# Reshaping a minibinder against 7,8-dihydroneopterin aldolase

The target, 7,8-dihydroneopterin aldolase from *Moraxella lincolnii*: MLYPTEEDVIIIDGLRVDAIIGIDDWERVMTQAIIIDMALFTDVTDVAQTQDLSQGVNYKAVCEQVSKWVQDKKFELLETLVEYVSRQLLDNWPISKVSIRAVKPNAITLADAVGVQITRKPSA

The starting 81-residue minibinder: QIEELFREQMSDDELDGFANFVVYKVEEAEGKDDGELRSLKFKKMSPQEQKKVIRKMFRKYPDEFLELLRRLKEYKKEKKQ

This is the structural model for those sequences.
């Protein structure tokens, strides 16, 4: 889906991370699939002109780092996960705004999936 | 039998979430269309039919679920310490 914006954006859709997530005892000992979508707002002009990813946001490096953070932290709540990841992304890459959505496709009987989505900007 | 062992370790609310997870993992492991068993069909079954599906999955993969039960019991011991 195209983002209705005049800002440059790097899109990462459907990043699957198998990690510990949830508060139930069984959730603390079994990994579950978490599906993460991210929109990383950043000017891509310099990378496009220089062909040098070191000047911008390398989306492969982002996927690898987000996967590691989520796996290492063993979050209990999706709310905490998305807040932590958004803060870390803003602190470690030249990103002016991030939207992040994390979904547990197997969380409850009453719904196909449950998830949390937030949008964050760098701290003032 | 395996179902009863898990019921000793989980509340009714935990069992509900765990049942959905079991259906998802078995479908993934068998290479089936991921939606078929964890789809609306399972969620729309009666409680009795859902139990039958879960018992079948436990019987099909007994060693895997017994190892999970072992991990769960060990976690609960550590948590109490």
């Amino acid at each position: 889906m195209l983002y209705p914006t005049e800002e440059d954006v790097i899109i990462i859709d459907g990043l699957r991370v198998d990690a510990i997530i949830g508060i139930d005892d069984w959730e603390r000992v079994m990994t579950q699939a978490i599906i993460i979508d991210m929109a990383l707002f950043t000017d891509v002009t310099d990378v496009a002109q220089t062909q040098d990813l070191s000047q911008g946001v390398n989306y492969k490096a982002v996927c690898e780092q987000v996967s590691k953070w989520v796996q290492d932290k063993k979050f209990e709540l999706l709310e905490t996960l998305v807040e932590y990841v958004s803060r870390q992304l803003l602190d470690n890459w030249p990103i002016s705004k991030v939207s992040i959505r994390a979904v547990k496709p197997n969380a409850i009987t009453l719904a196909d999936a449950v998830g949390v989505q937030i949008t964050r900007k760098p701290s003032a | 039998q395996i179902e009863e062992l898990f019921r000793e370790q989980m509340s009714d609310d935990e069992l509900d979430g765990f049942a959905n997870f079991v259906v998802y993992k078995v479908e993934e492991a068998e290479g089936k269309d991921d939606g078929e068993l964890r789809s609306l069909k399972f969620k729309k079954m009666s409680p009795q039919e859902q139990k039958k599906v879960i018992r079948k999955m436990f019987r099909k993969y007994p060693d895997e679920f017994l190892e999970l039960l072992r991990r769960l019991k060990e976690y609960k011991k550590e948590k109490k310490q």

The site combined a hydrophobic patch (target Trp26, Val29 and Met30), an acidic edge (target Asp24 and Asp25) and a loop running from target Pro105 to Asp112. Binder helix 2 spanned these features and reached target Arg16, helix 3 met the loop, and helix 5 flanked the patch. Every structure and outcome here was computed, with no binding measurements involved. All swaps were in the binder, each made on the best design so far, the incumbent.

## Trial 1

Met10Ser, Tyr24Gln and Gln50Tyr came together. The methionine had rested on target Trp26 and the tyrosine on target Ala33 and Asn106, while the glutamine grazed target Thr109. The set was predicted to be severely damaging. The variant could not be placed reliably, and no single swap could be blamed.

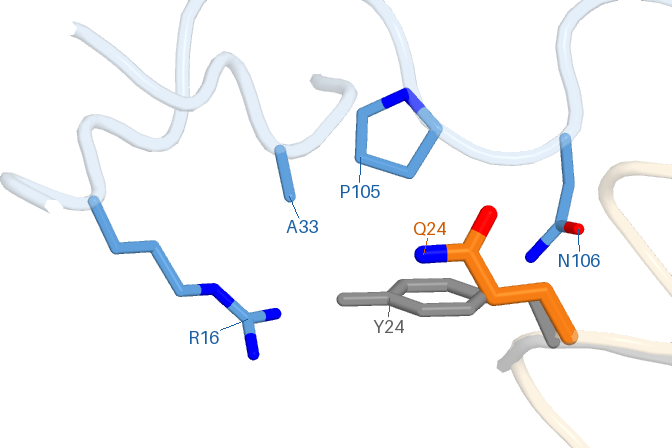
Tyr24Gln near target Arg16, Ala33 and Asn106, with the old side chain gray, the new one orange and target residues blue. Each close-up shows one of several predicted models, with close polar atoms joined by dashes; the text follows the consensus of the predictions, so the two can differ.

## Trial 2

Phe21Asn, Tyr24Gln and Glu36Gln were combined. The phenylalanine had touched target Trp26, Met30 and Gln32, the tyrosine target Ala33 and Asn106, and the glutamate nothing consistently. The modelled interface improved greatly, and all three swaps passed into the new incumbent. Binder Asn21 stayed against target Trp26 and hydrogen-bonded to target Gln32, while binder Gln24 bonded to target Asn106. Amides may suit these polar partners better than rings did, though no swap was isolated.

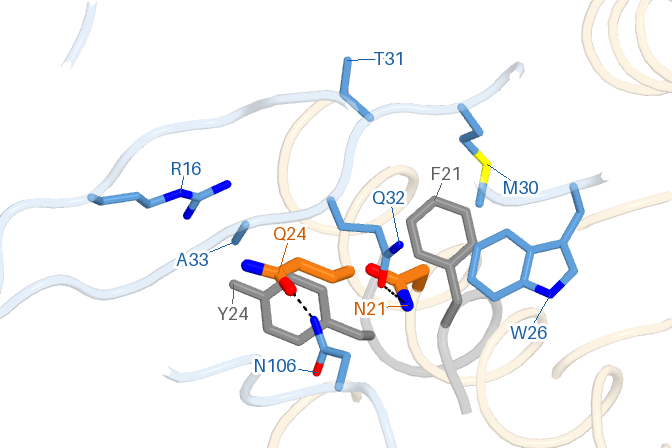
Phe21Asn and Tyr24Gln with target Trp26, Met30, Gln32 and Asn106.

## Trial 3

Gly17Lys added a long side chain where glycine had skimmed target Trp26, Asn106 and Ala107. It came out behind in the prediction. The lysine formed a salt bridge with target Asp24, but binder Asn20 lost its hydrogen bonds to the target loop, suggesting that the added bulk disturbed helix 2's seating.

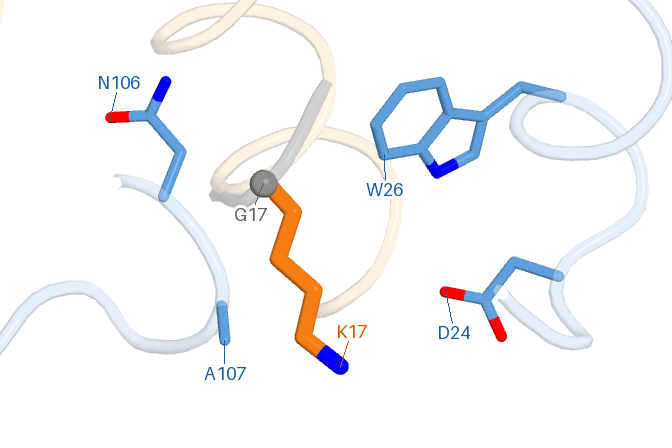
Gly17Lys among target Asp24, Trp26, Asn106 and Ala107.

## Trial 4

Arg70Asp, Arg71Ala and Tyr75Arg altered helix 5. Binder Arg70 had no regular partner, Arg71 had bonded to target Val29's backbone, and the tyrosine had covered target Asp25, Arg28 and Val29. The combination was computed to be unfavorable. The binder moved, with the alanine touching target Asp25 and the new arginine salt-bridging it, apparently a poor exchange for the broader contact.

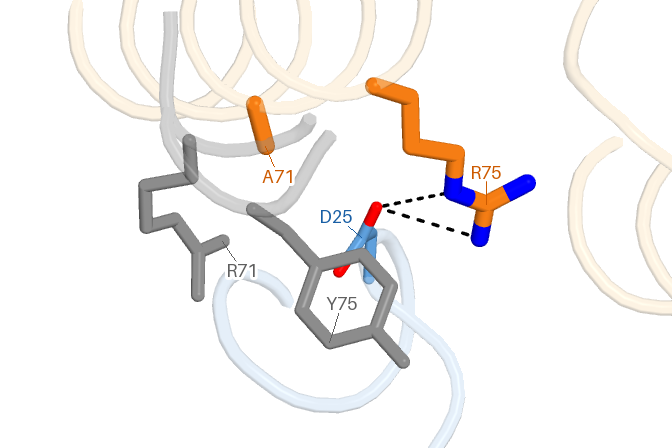
Tyr75Arg and Arg71Ala beside target Asp25, with the old binder superimposed on the new pose.

## Trial 5

Asn20Phe replaced an amide that hydrogen-bonded to target Thr109 and the backbone of target Asn106. The modelled interface deteriorated sharply. The ring still lay against target Asn106 but could not make those bonds, which probably explained the loss.

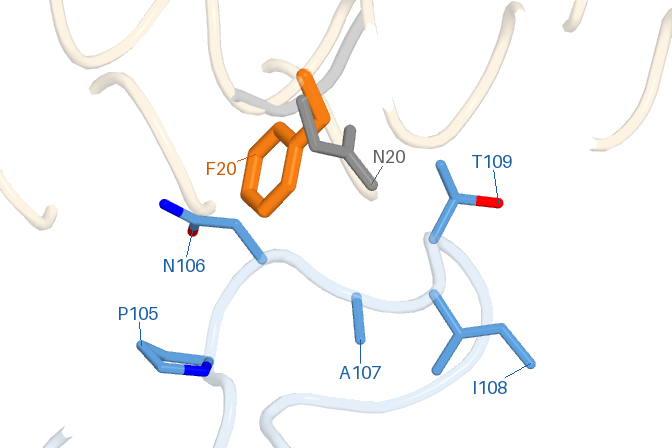
Asn20Phe against target Pro105 through Thr109.

## Trial 6

Glu14Asp shortened a residue that touched target Asp24 and Trp26. The swap was predicted to destabilize the complex. Aspartate kept a backbone hydrogen bond to target Trp26 but no longer nestled against it, and remained near the like-charged target Asp24. Glutamate's extra reach seemed to matter.

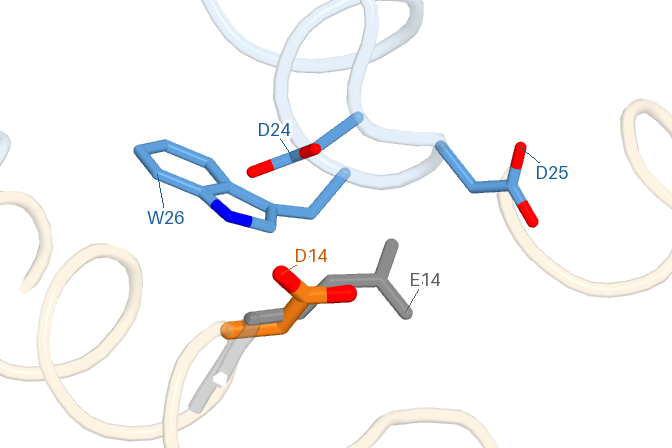
Glu14Asp beside target Asp24, Asp25 and Trp26.

## Trial 7

Lys43Val, Arg71Tyr and Leu72Ile were made together. The lysine had bonded to the target backbone at Pro105 and Ala111, the arginine at Val29, and the leucine had sat against target Asp25, Trp26 and Val29. This variant fell far behind in the prediction, with no dependable binding arrangement. Losing backbone bonds on both sides of the site may have contributed.

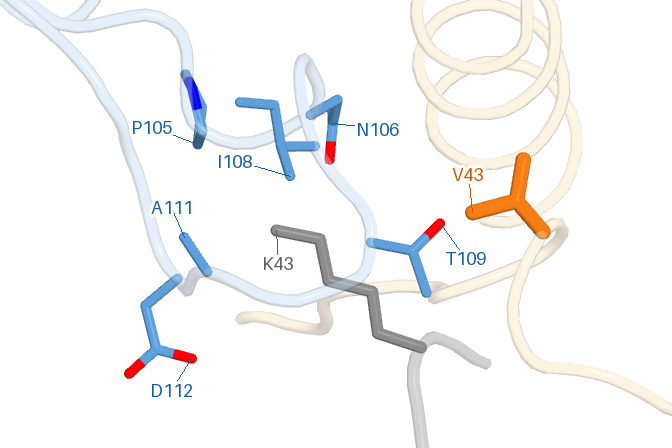
Lys43Val near target Pro105, Thr109 and Ala111, with the variant superimposed on the earlier pose.

## Trial 8

Glu14Thr, Glu28Gln and Tyr75Lys changed, respectively, a contact with target Asp24 and Trp26, a salt bridge to target Arg16, and a ring over target Asp25, Arg28 and Val29. The result was computed to be highly unfavorable. In a shifted pose, the threonine only brushed target Trp26, the glutamine hydrogen-bonded to target Arg16, and the lysine paired with target Asp25. Reduced packing was one plausible cause.

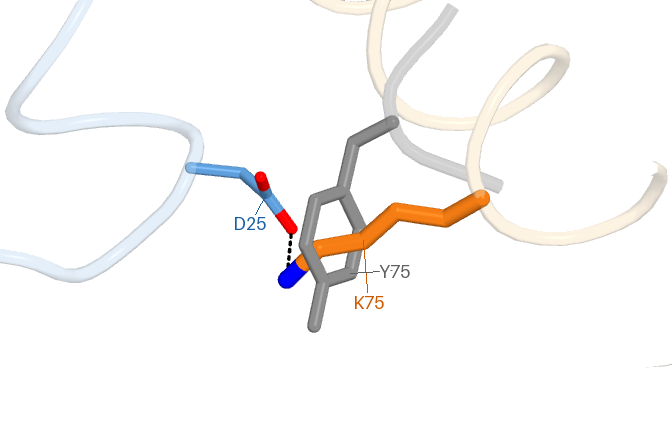
Tyr75Lys and target Asp25, with the old binder overlaid on the new pose.

## Trial 9

Lys25Glu reversed the charge of a residue that lay along target Met30 and hydrogen-bonded to target Thr31. It was predicted to destabilize the complex strongly. The glutamate found a salt bridge with target Arg16 but also approached target Asp18. Abandoning the old contacts and gaining an acidic neighbor likely outweighed the bridge.

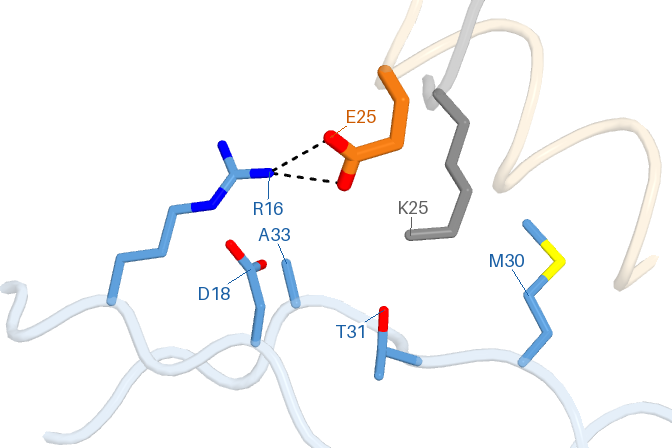
Lys25Glu with target Arg16, Asp18, Met30 and Thr31.

## Trial 10

Phe18Met exchanged a ring resting on target Trp26 and Met30 for a flexible chain. The modelled interface deteriorated. Methionine reached the same partners, but binder Met10 lost touch with target Trp26. A flat, rigid ring probably organized this patch better.

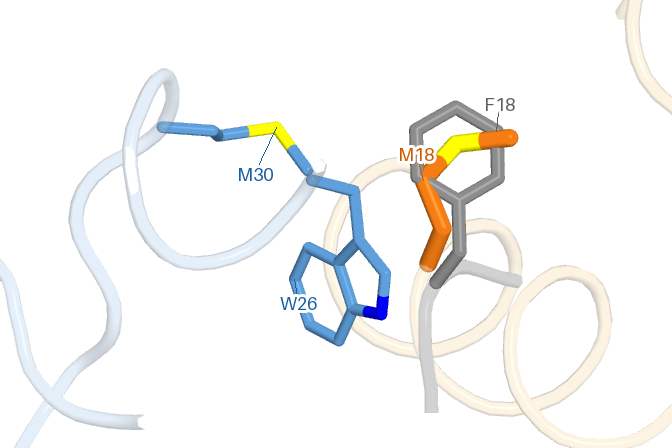
Phe18Met against target Trp26 and Met30.

## Trial 11

Phe18Glu put an acid in place of that same ring on target Trp26 and Met30. This was predicted to be very damaging, and no trustworthy pose emerged. Burying a carboxylate against hydrophobic side chains was presumably too costly.

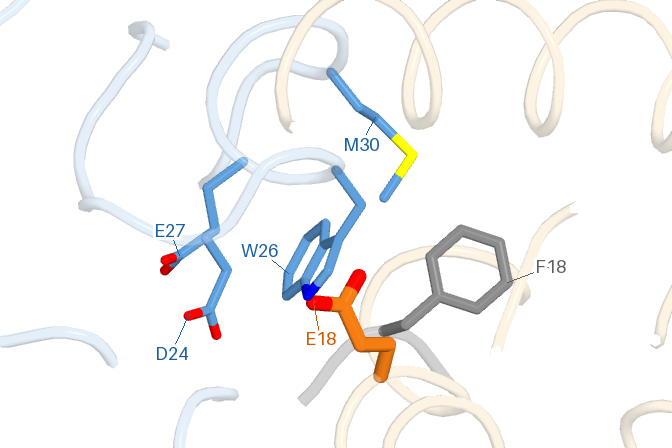
Phe18Glu near target Asp24, Trp26, Glu27 and Met30, with the variant overlaid on the earlier pose.

## Trial 12

Leu72His replaced the leucine tucked against target Asp25, Trp26 and Val29. It came out far behind in the prediction. The histidine held no lasting contact and the binder shifted, suggesting that a polar ring fitted this spot poorly.

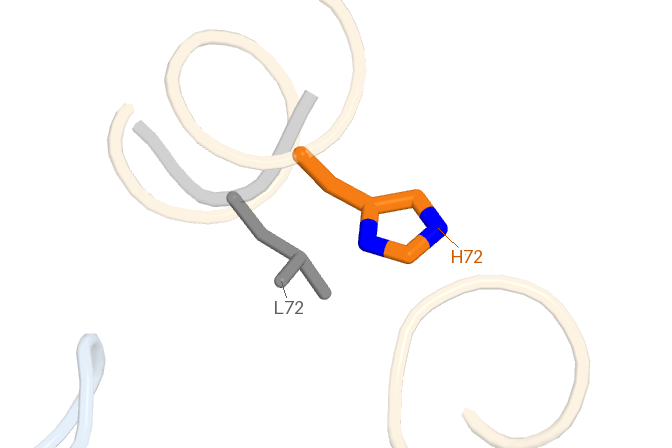
Leu72His, with the old binder superimposed on the new pose.

## Trial 13

Lys43Glu changed the residue that touched target Thr109 and bonded to the backbone of target Pro105 and Ala111. The swap was computed to be strongly unfavorable. Only the threonine contact survived, probably because lysine can donate hydrogen bonds to backbone carbonyls and glutamate cannot.

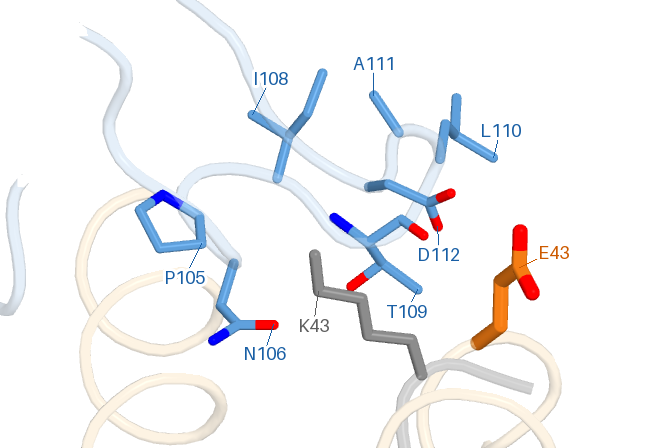
Lys43Glu facing target Pro105, Thr109, Ala111 and Asp112.

## Trial 14

Arg71Asn, Leu72Lys and Lys76Gln came as a set. The arginine had bonded to target Val29, the leucine had touched target Asp25, Trp26 and Val29, and the lysine had leaned on target Asp25. The modelled interface deteriorated badly. The binder moved, its new lysine salt-bridging target Asp25, while the asparagine scarcely reached target Val29 and the glutamine lacked a steady partner. Lost hydrophobic contact may again have contributed.

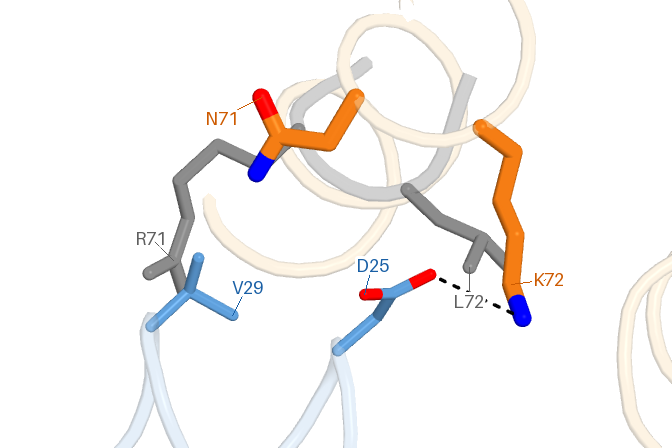
Leu72Lys and Arg71Asn near target Asp25 and Val29, with the old binder overlaid on the new pose.

## Trial 15

Lys25Gly removed the side chain that engaged target Met30 and Thr31. It was predicted to destabilize the complex greatly. Glycine made no persistent contact. Since glutamate had also fared badly, the lysine's own interactions probably mattered, although glycine may additionally have loosened the helix.

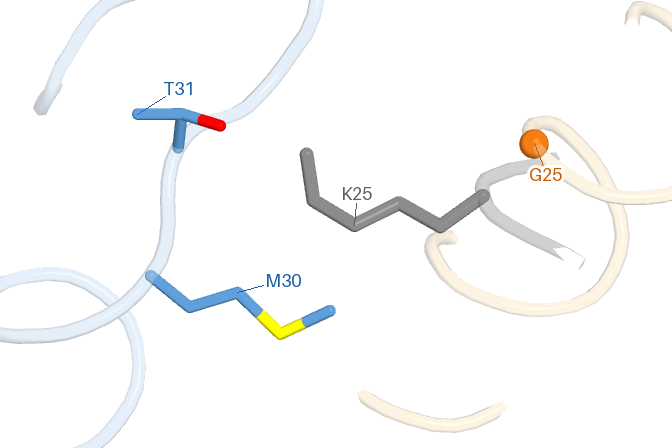
Lys25Gly beside target Met30 and Thr31.

## Trial 16

Gln50Leu altered a helix 4 residue in only glancing contact with target Thr109. The change was computed to be very unfavorable. Leucine found no regular partner, and binder Asn20, Asn21 and Lys43 each lost hydrogen bonding to the target. The glutamine's own contacts did not explain so large an effect.

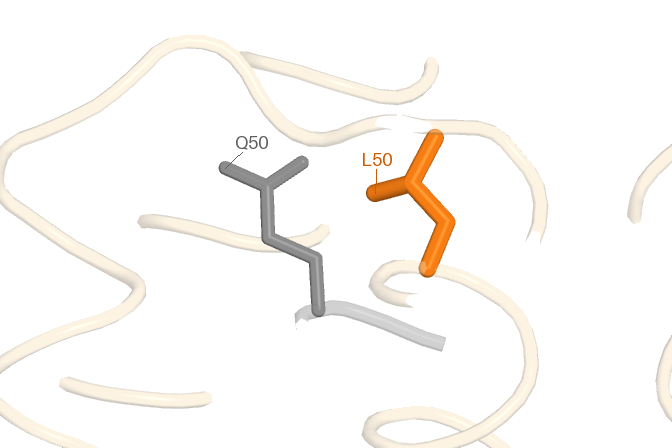
Gln50Leu, with the old binder superimposed on the new pose.

## Trial 17

Glu14Met, Gln24Glu and Lys43Gln replaced, respectively, a neighbor of target Asp24 and Trp26, a hydrogen-bond partner of target Asn106, and the lysine bonded to the target loop's backbone. Together they were predicted to be severely damaging. No reliable placement was found, so the cause stayed uncertain, though losing the lysine was a reasonable suspect.

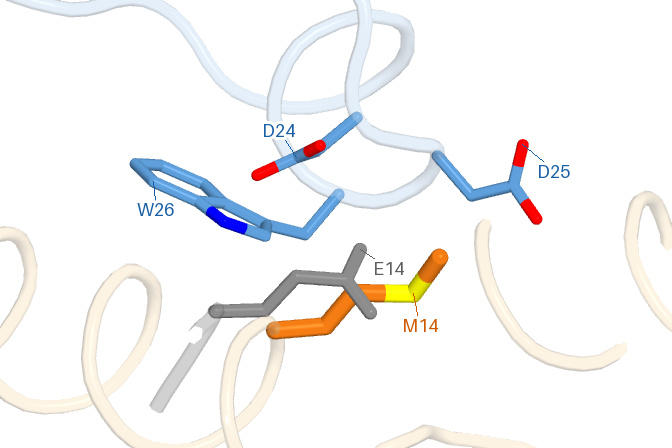
Glu14Met near target Asp24, Asp25 and Trp26.

## Trial 18

Ser39Val changed a helix 3 serine that had no consistent target contact. The swap was predicted to be advantageous and joined the incumbent. Valine settled against target Asn106, binder Asn21 gained a hydrogen bond to that same residue, and binder Leu40 met target Asp112. The small branched side chain probably filled a gap beside the loop.

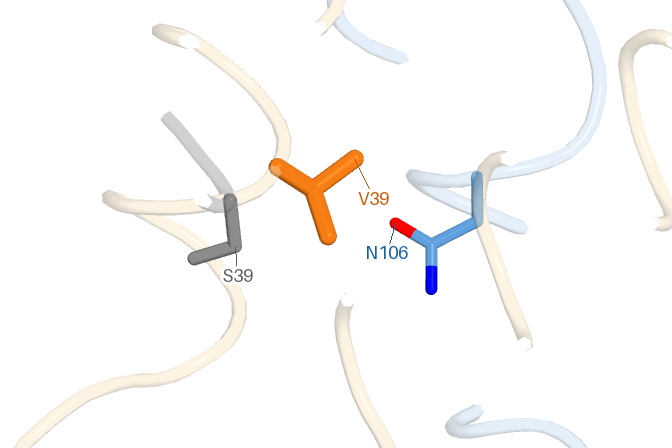
Ser39Val beside target Asn106.

## The final design

The best design carried Phe21Asn, Tyr24Gln, Glu36Gln and Ser39Val. It came out far ahead of the start in the prediction, with a confidently modelled interface.

Its sequence: QIEELFREQMSDDELDGFANNVVQKVEEAEGKDDGQLRVLKFKKMSPQEQKKVIRKMFRKYPDEFLELLRRLKEYKKEKKQ

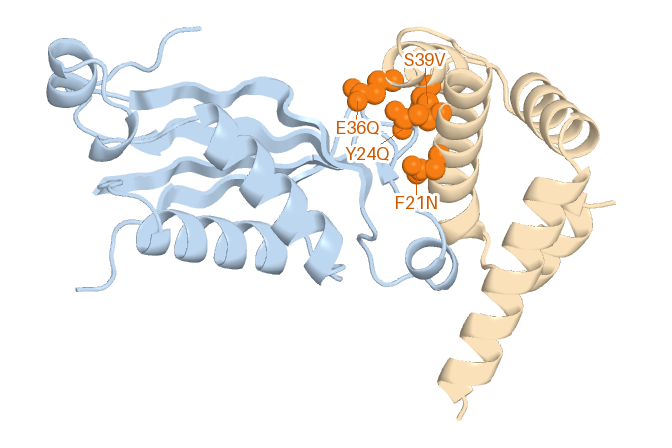
The whole final complex, with the target pale blue, the binder pale orange and side chains that differ from the start as orange spheres.

## What this target wants

At the patch formed by target Trp26, Val29 and Met30, the predictions favored an aromatic ring at binder position 18 and leucine at 72. Alongside, they preferred glutamate to aspartate at binder position 14, and lysine at 25, reaching target Thr31. Binder Arg71 and Tyr75 also looked worth keeping, although they were changed only in groups.

Along the target loop, the predictions favored hydrogen-bond donors at binder Asn20 and Lys43, a small hydrophobe at position 39, and glycine over lysine at 17. Amides at binder positions 21 and 24, facing target Gln32 and Asn106, were favored as part of a set. Binder Gln50 was preferred to leucine for unclear reasons.

The predictions argued against placing charge on the hydrophobic patch, and against trading packing or hydrogen bonds for a salt bridge. Every variant whose new side chain bridged to target Arg16, Asp24 or Asp25 came out behind.